# Refining a Helical Minibinder Against a CoA Pyrophosphatase

The target was a CoA pyrophosphatase, an enzyme that cleaves coenzyme A, from an archaeon of the group Candidatus Bathyarchaeota. The binder was a minibinder of 87 residues, built mostly from helices. Structures and outcomes alike were computed, not measured: each effect described here rests on how a structure prediction model scored the interface. Whether any of these designs really binds is unknown.

Target sequence: MEPLEERLAKLLSRRTRKKLTLDGYEKAAVLILLYMKNCDYYIVLTKRTETVESHKGQISLPGGRFMDEDKTLEYTALRECFEEVGINPADVRILGMLDDDKTLTSNYIVTPIIGFIPYTPRFKKNSLEVEEILELPISVLKPENFQLEVYNYKGEEYLTYTLKYGENIIWGLTGRILKNFAEILSKIKKET

Starting binder sequence: MSLKKYIKENEEEILEAIDYVVKKYDVDPSSTNMQYLVAKYLAEKTDNEDEKFFFIKLIFDDSIFPLDSLLSSIISKYIEEQLKKKK

The site posed a mixed chemical problem. Part of it was greasy and aromatic, with Tyr108, Tyr151, Tyr153, Tyr158 and Trp171 of the target offering broad faces. Around these lay charged residues of both signs, among them Glu50, Glu149, Lys47, Arg48 and Lys154, and stretches of exposed backbone with hydrogen-bonding groups of their own. A binder therefore had to bury nonpolar surface while still answering charges and polar groups. The starting design did so with three helices and the loops beside them. Each trial below changed one to three binder residues in the baseline, the best design so far. A variant predicted to be better became the new baseline; any other was set aside.

Trial 1. The mutation was Gln35Asp, in helix 2 of the binder. It was expected to strengthen the complex with the target, and it became the new baseline. Gln35 had only packed against the target's Trp171. Asp35 kept that contact and added a hydrogen bond to the target's His55, while the binder's Ser72 now also touched His55. A likely reason is that a negatively charged side chain suits a histidine, which can carry positive charge.

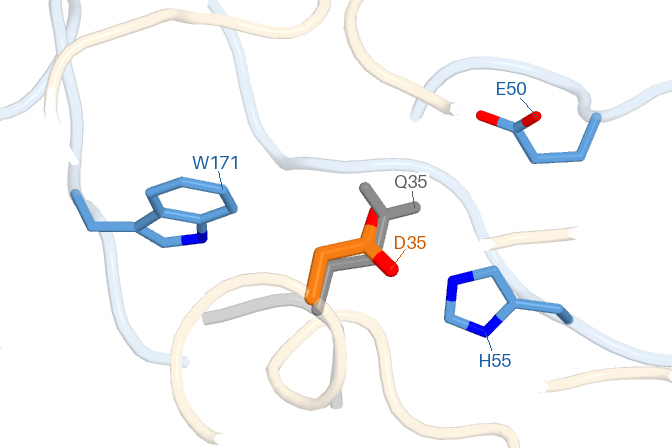
Close-up of Gln35Asp, with the old side chain in gray, the new one in orange and the target's Glu50, His55 and Trp171 in blue. Dashes in these pictures mark polar contacts in a single prediction; the text counts only contacts that most of the models share.

Trial 2. Three mutations were made together: Phe60Leu at the end of helix 3, Phe65Arg in the following loop and Ser76Pro in helix 4. The variant should bind the target far less tightly than the baseline, so it was set aside. Phe60 had covered the target's Leu104, Tyr158, Leu159, Thr160 and Arg176; Leu60 kept only part of that surface. Arg65 gave up Phe65's packing on Gly64 and Tyr108 and sat near the target's Arg48, a like charge, though it formed salt bridges with Glu80 and Glu129. Pro76 lost a hydrogen bond to Ser54. The loss of aromatic surface may have mattered, but the trial cannot divide the blame.

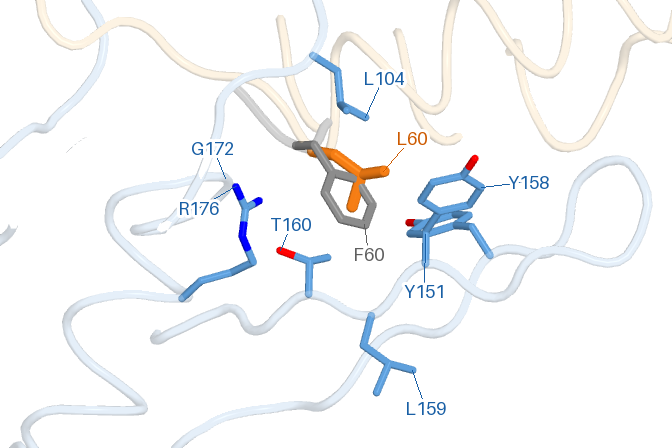
Close-up of Phe60Leu with the target's Leu104, Tyr151, Tyr158, Leu159, Thr160, Gly172 and Arg176.

Trial 3. The mutations were Asp62Gly and Phe65Leu, both in the loop after helix 3, and Ser73Asp in helix 4. Versus the baseline, the variant was predicted to bind about equally well, and the baseline stood. Asp62 had packed on the target's Leu173 and hydrogen-bonded to Thr174; Gly62 kept only faint contacts. Leu65 still packed on Gly64 and Tyr108, exchanging the target's Arg65 for Ala28. Residue 73 went from a marginal contact to none that lasted. Meanwhile Asp35 gained a hydrogen bond to Gln58, and the backbone of Asp61 gained one with that of Leu173. These gains may have offset the losses.

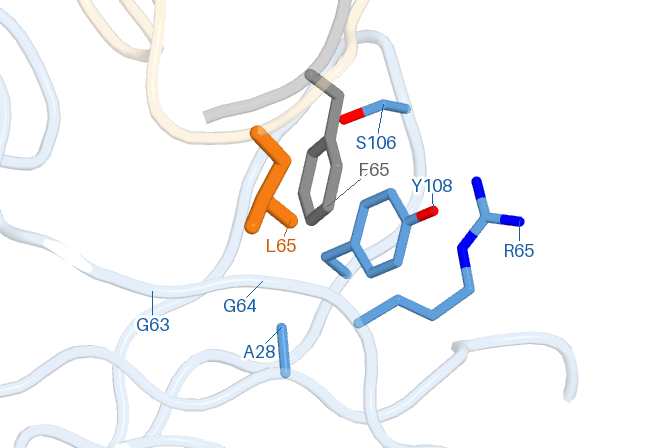
Close-up of Phe65Leu with the target's Ala28, Gly63, Gly64, Arg65, Ser106 and Tyr108.

Trial 4. Asp62Gly was tried again, now with Ile64Pro in the same loop and Ser69Asn just before helix 4. Relative to the baseline, this combination was predicted to make the interaction with the target stronger, and all three mutations were carried forward. Gly62 again gave up the contacts with Leu173 and Thr174, and Asn69 lost Ser69's hydrogen bond to Glu50. Pro64 kept the backbone hydrogen bond to Arg48 and moved its packing from Val110 to Leu173, while Phe65 now reached Val30. The new bonds of Asp35 to Gln58 and Asp61 to Leu173 had also appeared in trial 3 without a predicted gain, so they do not explain the result alone. Credit remains shared among the three mutations.

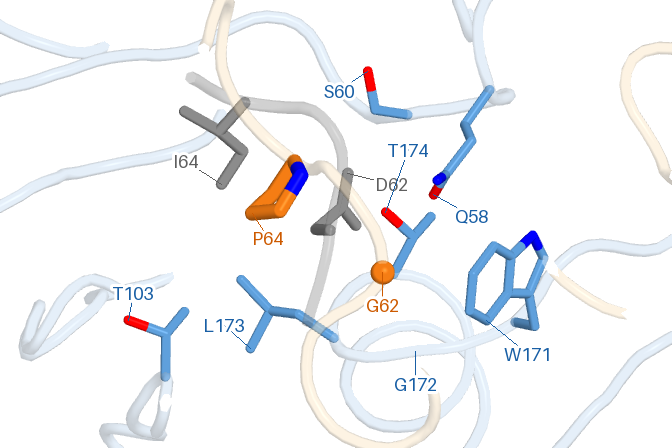
Close-up of Ile64Pro and Asp62Gly with the target's Gln58, Ser60, Thr103, Trp171, Gly172, Leu173 and Thr174.

Trial 5. The mutations were Tyr36Met and Lys40Arg in helix 2 and Ser63Glu in the loop after helix 3. Against the target, the variant was predicted to perform worse than the baseline, and it was dropped. Tyr36 had hydrogen-bonded to Glu149 and packed on Glu149, Thr162, Ile169 and Trp171; Met36 kept only the last two. Arg40 preserved the salt bridge to Glu149. Glu63 kept its neighbor's place against Gln58 but brought a negative charge close to the target's Glu50. Methionine's lack of a hydroxyl and the like charges at residue 63 are both plausible causes.

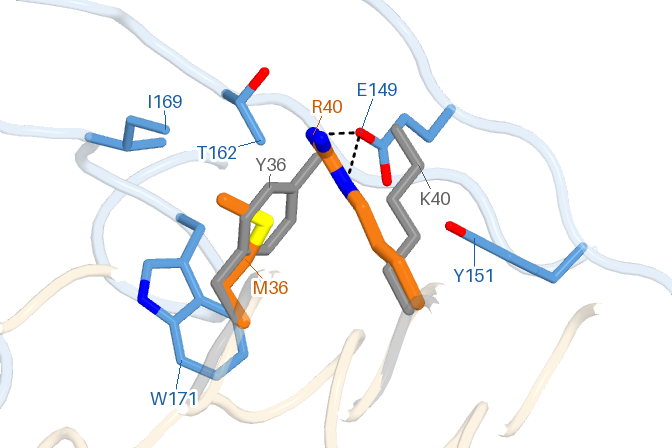
Close-up of Tyr36Met and Lys40Arg with the target's Glu149, Tyr151, Thr162, Ile169 and Trp171.

Trial 6. The single mutation was Ile56Pro, in the middle of helix 3. According to the structural model, it decreased binding to the target, and the baseline was kept. Pro56 still packed on Tyr151, as Ile56 had, and the binder's Ala43 and Glu44 even gained contacts with that tyrosine. Elsewhere, however, Asp50 lost its hydrogen bond to Tyr153 and its salt bridge with Lys154, and Asp35 lost its bond to Gln58. Proline fits poorly inside a helix, so a disturbance of helix 3 is a reasonable inference.

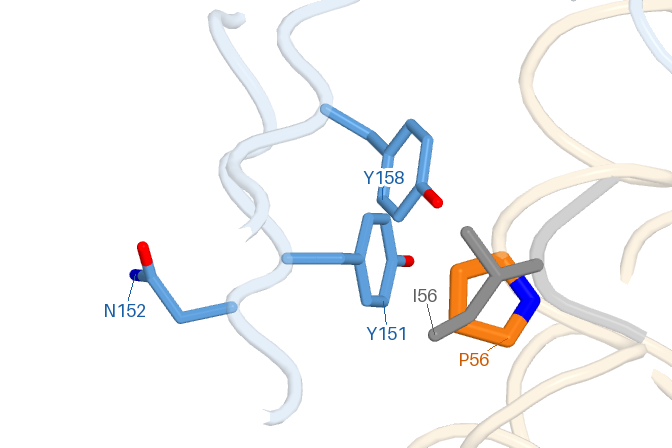
Close-up of Ile56Pro with the target's Tyr151, Asn152 and Tyr158.

Trial 7. Three mutations were combined: Glu49Asn and Phe53Val in helix 3, and Ile75Thr in helix 4. Together they were expected to weaken the complex with the target by a large margin, and none was kept. Asn49 exchanged Glu49's hydrogen bond to the backbone of Lys154 for one to Tyr153. Val53 kept its packing on Tyr153 but no longer reached Tyr158, whereas Thr75 stayed against His55. Asp50 lost both its partners, Tyr153 and Lys154, and Asp35 lost His55. Valine's smaller size probably left aromatic surface uncovered, though the mutations were not separated.

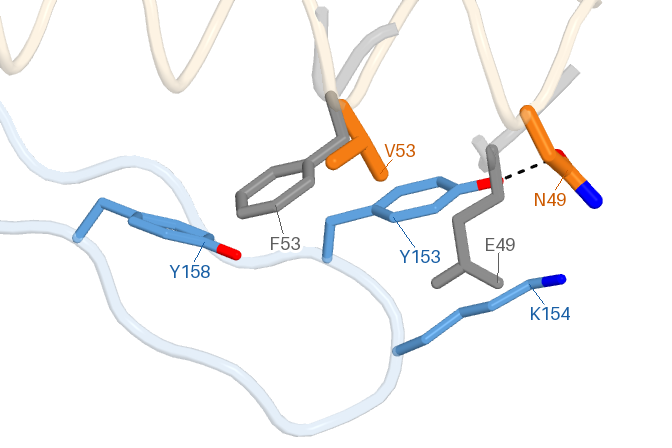
Close-up of Glu49Asn and Phe53Val with the target's Tyr153, Lys154 and Tyr158.

Trial 8. Phe65Glu was made alone, in the loop between helices 3 and 4. This variant should bind the target less tightly than the baseline, which stayed in place. Phe65 had settled among Ala28, Val30, Gly63, Gly64, Tyr108 and Val110 of the target. Glu65 left all of them and packed on Ser106 instead. The salt bridge from Asp50 to Lys154 was lost as well. A charged side chain is a poor match for a largely nonpolar pocket, which probably accounts for much of the change.

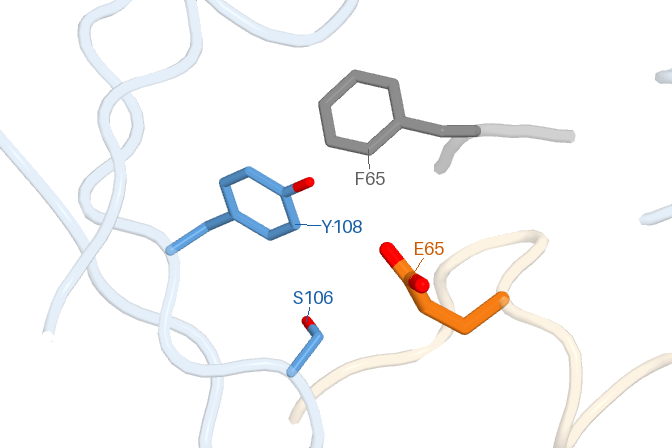
Close-up of Phe65Glu, the old binder laid onto the new pose, with the target's Ser106 and Tyr108.

Trial 9. The mutations were Phe65Trp and Pro66Trp, adjacent in the same loop, and Ser72Arg in helix 4. Versus the baseline, the variant was predicted to bind worse, and it was set aside. Trp65 touched only Arg48 and Tyr108, and Trp66 moved from Arg48 to Ser106. Arg72 formed a salt bridge with Glu50, a sensible pairing of opposite charges, yet Asp35 lost its bonds to both His55 and Gln58. Tryptophan may simply be too large for the space that Phe65 filled, although the three changes cannot be told apart here.

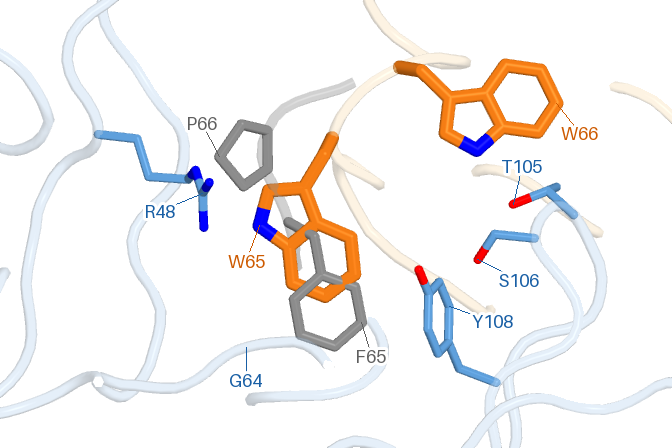
Close-up of Phe65Trp and Pro66Trp, the old binder laid onto the new pose, with the target's Arg48, Gly64, Thr105, Ser106 and Tyr108.

Trial 10. This trial joined Thr32Ser, in the loop before helix 2, with Gly62Asp, which restored the starting residue, and Ser73Glu in helix 4. Relative to the baseline, the three were predicted to make the interaction with the target weaker, so they were not kept. Ser32 held on to Lys47 and added Lys56. Asp62 regained its packing on Leu173 and its hydrogen bonds to Thr174, and Glu73 made only a fleeting contact with Val52. Against these gains, Asp35 lost Gln58, Pro64 lost Leu173 and Phe65 lost Gly63. The contacts do not show which change was responsible.

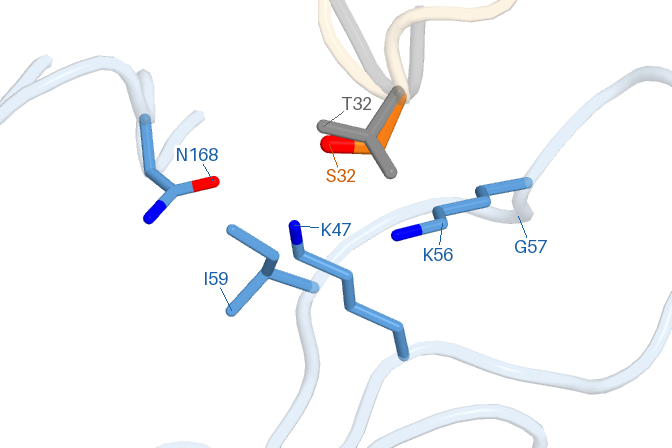
Close-up of Thr32Ser with the target's Lys47, Lys56, Gly57, Ile59 and Asn168.

Trial 11. Phe65Leu, part of trial 3, was now made alone. Against the target, it was predicted to perform about on par with the baseline, which was retained. Leu65 kept Ala28, Gly64 and Tyr108 but gave up Val30, Gly63 and Val110, and the binder's Lys57 no longer packed on Thr105. Leucine is smaller than phenylalanine but still nonpolar, which may be why the loss of contacts cost so little.

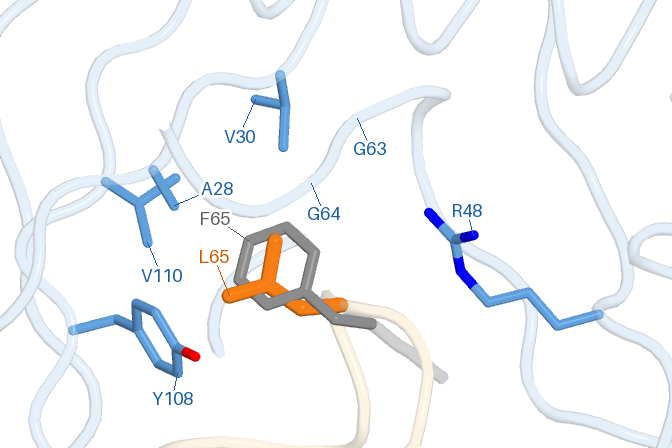
Close-up of Phe65Leu with the target's Ala28, Val30, Arg48, Gly63, Gly64, Tyr108 and Val110.

Trial 12. The mutation was Pro66Glu, one residue further along the loop. According to the structural model, it left binding to the target about the same, and the baseline did not change. Pro66 had packed on Arg48. Glu66 lost that contact and lay near the target's Glu80, a like charge. As neither change carried a clear predicted penalty, this position probably contributes little.

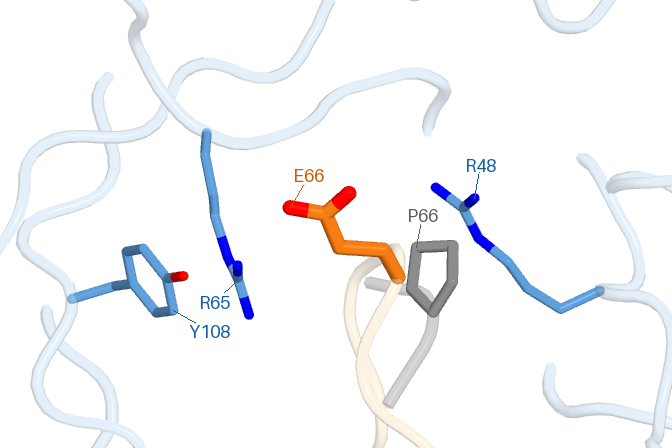
Close-up of Pro66Glu with the target's Arg48, Arg65 and Tyr108.

Trial 13. Thr32Ser was tested by itself. It was expected to leave the complex with the target about unchanged, and the baseline remained. Ser32 packed on Lys47 as Thr32 had, and also on Lys56, while Asp35 lost its hydrogen bond to Gln58. The two residues are both small and carry a hydroxyl, so a similar result is unsurprising.

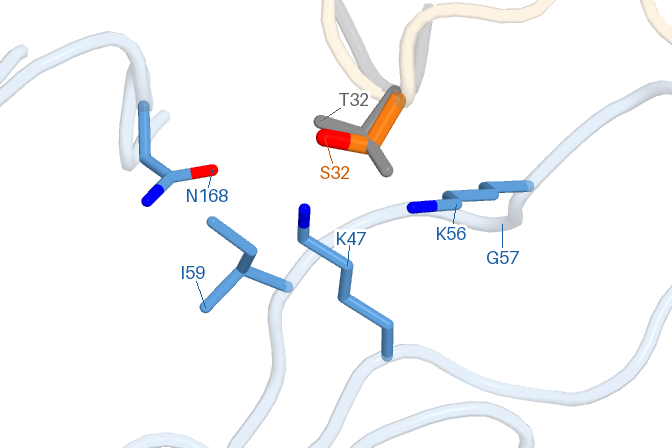
Close-up of Thr32Ser with the target's Lys47, Lys56, Gly57, Ile59 and Asn168.

Trial 14. The mutations were Ile56Leu in helix 3, Gly62Gln in the loop and Ser76Met in helix 4. The variant should bind the target far less tightly than the baseline, and it was rejected. Leu56 kept Tyr151 and added Tyr158, and Gln62 gained a hydrogen bond to Thr174. Met76, however, left Val52 for a weak contact with Glu50. Around the loop, Asp61 lost its backbone bond with Leu173, Ser63 its packing on Gln58 and Pro64 its packing on Leu173. The bulk of Gln62 may have displaced its neighbors, but the trial does not isolate it.

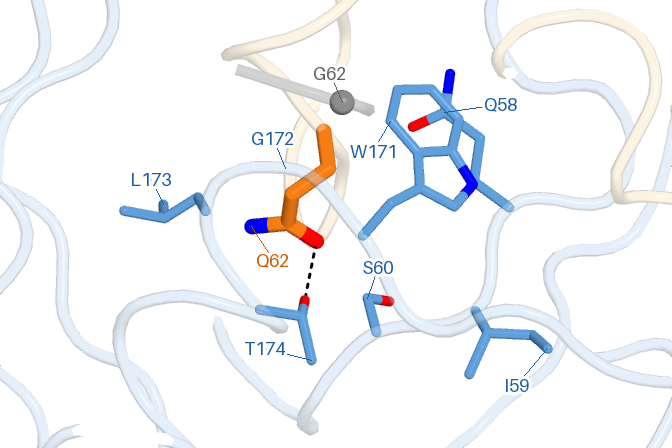
Close-up of Gly62Gln with the target's Gln58, Ile59, Ser60, Trp171, Gly172, Leu173 and Thr174.

Trial 15. Gly62Leu was made alone. Versus the baseline, it was predicted to bind far worse, and Gly62 was retained. Leu62 packed on Gln58 and Gly172, where Gly62 had made only slight contacts, and Phe60 gained Tyr151, Leu159 and Thr160. Yet Asp61, Ser63 and Pro64 lost the same contacts as in trial 14. The likeliest reading is that a larger side chain at residue 62 crowds the loop and costs more than it gains.

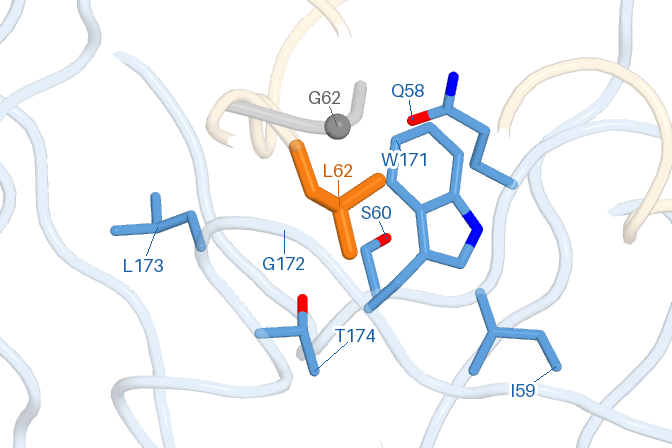
Close-up of Gly62Leu with the target's Gln58, Ile59, Ser60, Trp171, Gly172, Leu173 and Thr174.

Trial 16. The mutation was Asn33Gln, near the start of helix 2. Relative to the baseline, it was predicted to make the interaction with the target weaker, and Asn33 stayed. The side chain of Asn33 had hydrogen-bonded to the backbone of Glu167 and Ile169 and packed on Ile169. Gln33 carries the same amide on a longer chain, but it lost those bonds and kept only light contact. Length, not polarity, seems to be the problem.

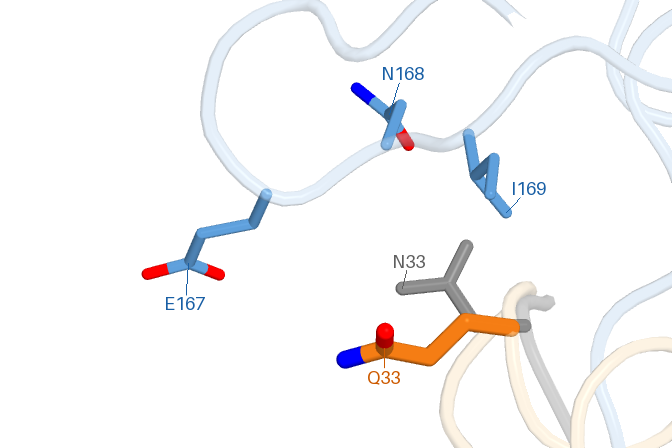
Close-up of Asn33Gln with the target's Glu167, Asn168 and Ile169.

Trial 17. The last mutation was Phe60Tyr, at the end of helix 3. Against the target, the variant was predicted to perform about on par with the baseline, which therefore stood. Tyr60 kept every contact of Phe60: packing on Leu104, Tyr158 and Arg176, and backbone hydrogen bonds with Leu173 and Arg176. The aromatic ring was preserved, and the added hydroxyl found no new partner.

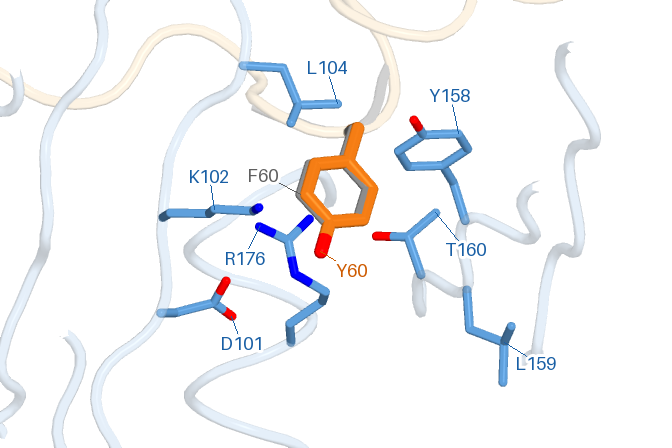
Close-up of Phe60Tyr with the target's Asp101, Lys102, Leu104, Tyr158, Leu159, Thr160 and Arg176.

The best design overall was thus the one from trial 4. It differed from the start by Gln35Asp, Asp62Gly, Ile64Pro and Ser69Asn, and was predicted to bind better than the starting design.

Final binder sequence: MSLKKYIKENEEEILEAIDYVVKKYDVDPSSTNMDYLVAKYLAEKTDNEDEKFFFIKLIFDGSPFPLDNLLSSIISKYIEEQLKKKK

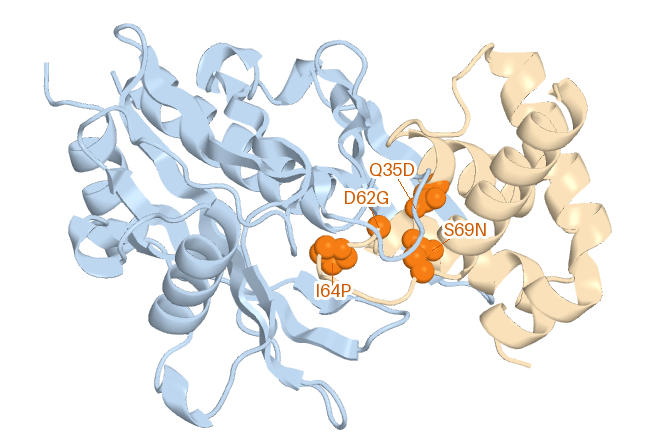
The whole final complex, with the target in pale blue, the binder in pale orange and the side chains that differ from the start as orange spheres.

What does this target want from a binder? In helix 2, the predictions favor a short, polar Asn33 to reach the backbone of Glu167 and Ile169, and a negative Asp35 beside His55 and Trp171. Tyr36, which both packs and hydrogen-bonds, looks worth keeping, though its replacement was only tested alongside others. A positive charge at residue 40 answers Glu149.

Helix 3 should remain an intact helix, without proline at residue 56, so that Asp50 can meet Tyr153 and Lys154. An aromatic residue suits position 60, where Phe and Tyr were predicted to be equivalent. Large nonpolar side chains also seem right at position 53, but this rests on a combined trial.

In the loop that follows, glycine is favored at residue 62: leucine was predicted to be far worse there, and glutamine and aspartate also appeared in weaker combinations. Pro64 and Asn69 came with Gly62 in the improved design, so their separate value is unknown. Position 65 wants a nonpolar side chain of moderate size, Phe or Leu, and not a negative charge; Arg and Trp fared poorly only in company. Positions 32 and 66 tolerated the changes tried, which makes them reasonable places to vary for other purposes.

The broader lesson is that a new contact is not a gain in itself. Several variants added packing, hydrogen bonds or a salt bridge and were still predicted to be weaker, often when neighboring contacts were lost.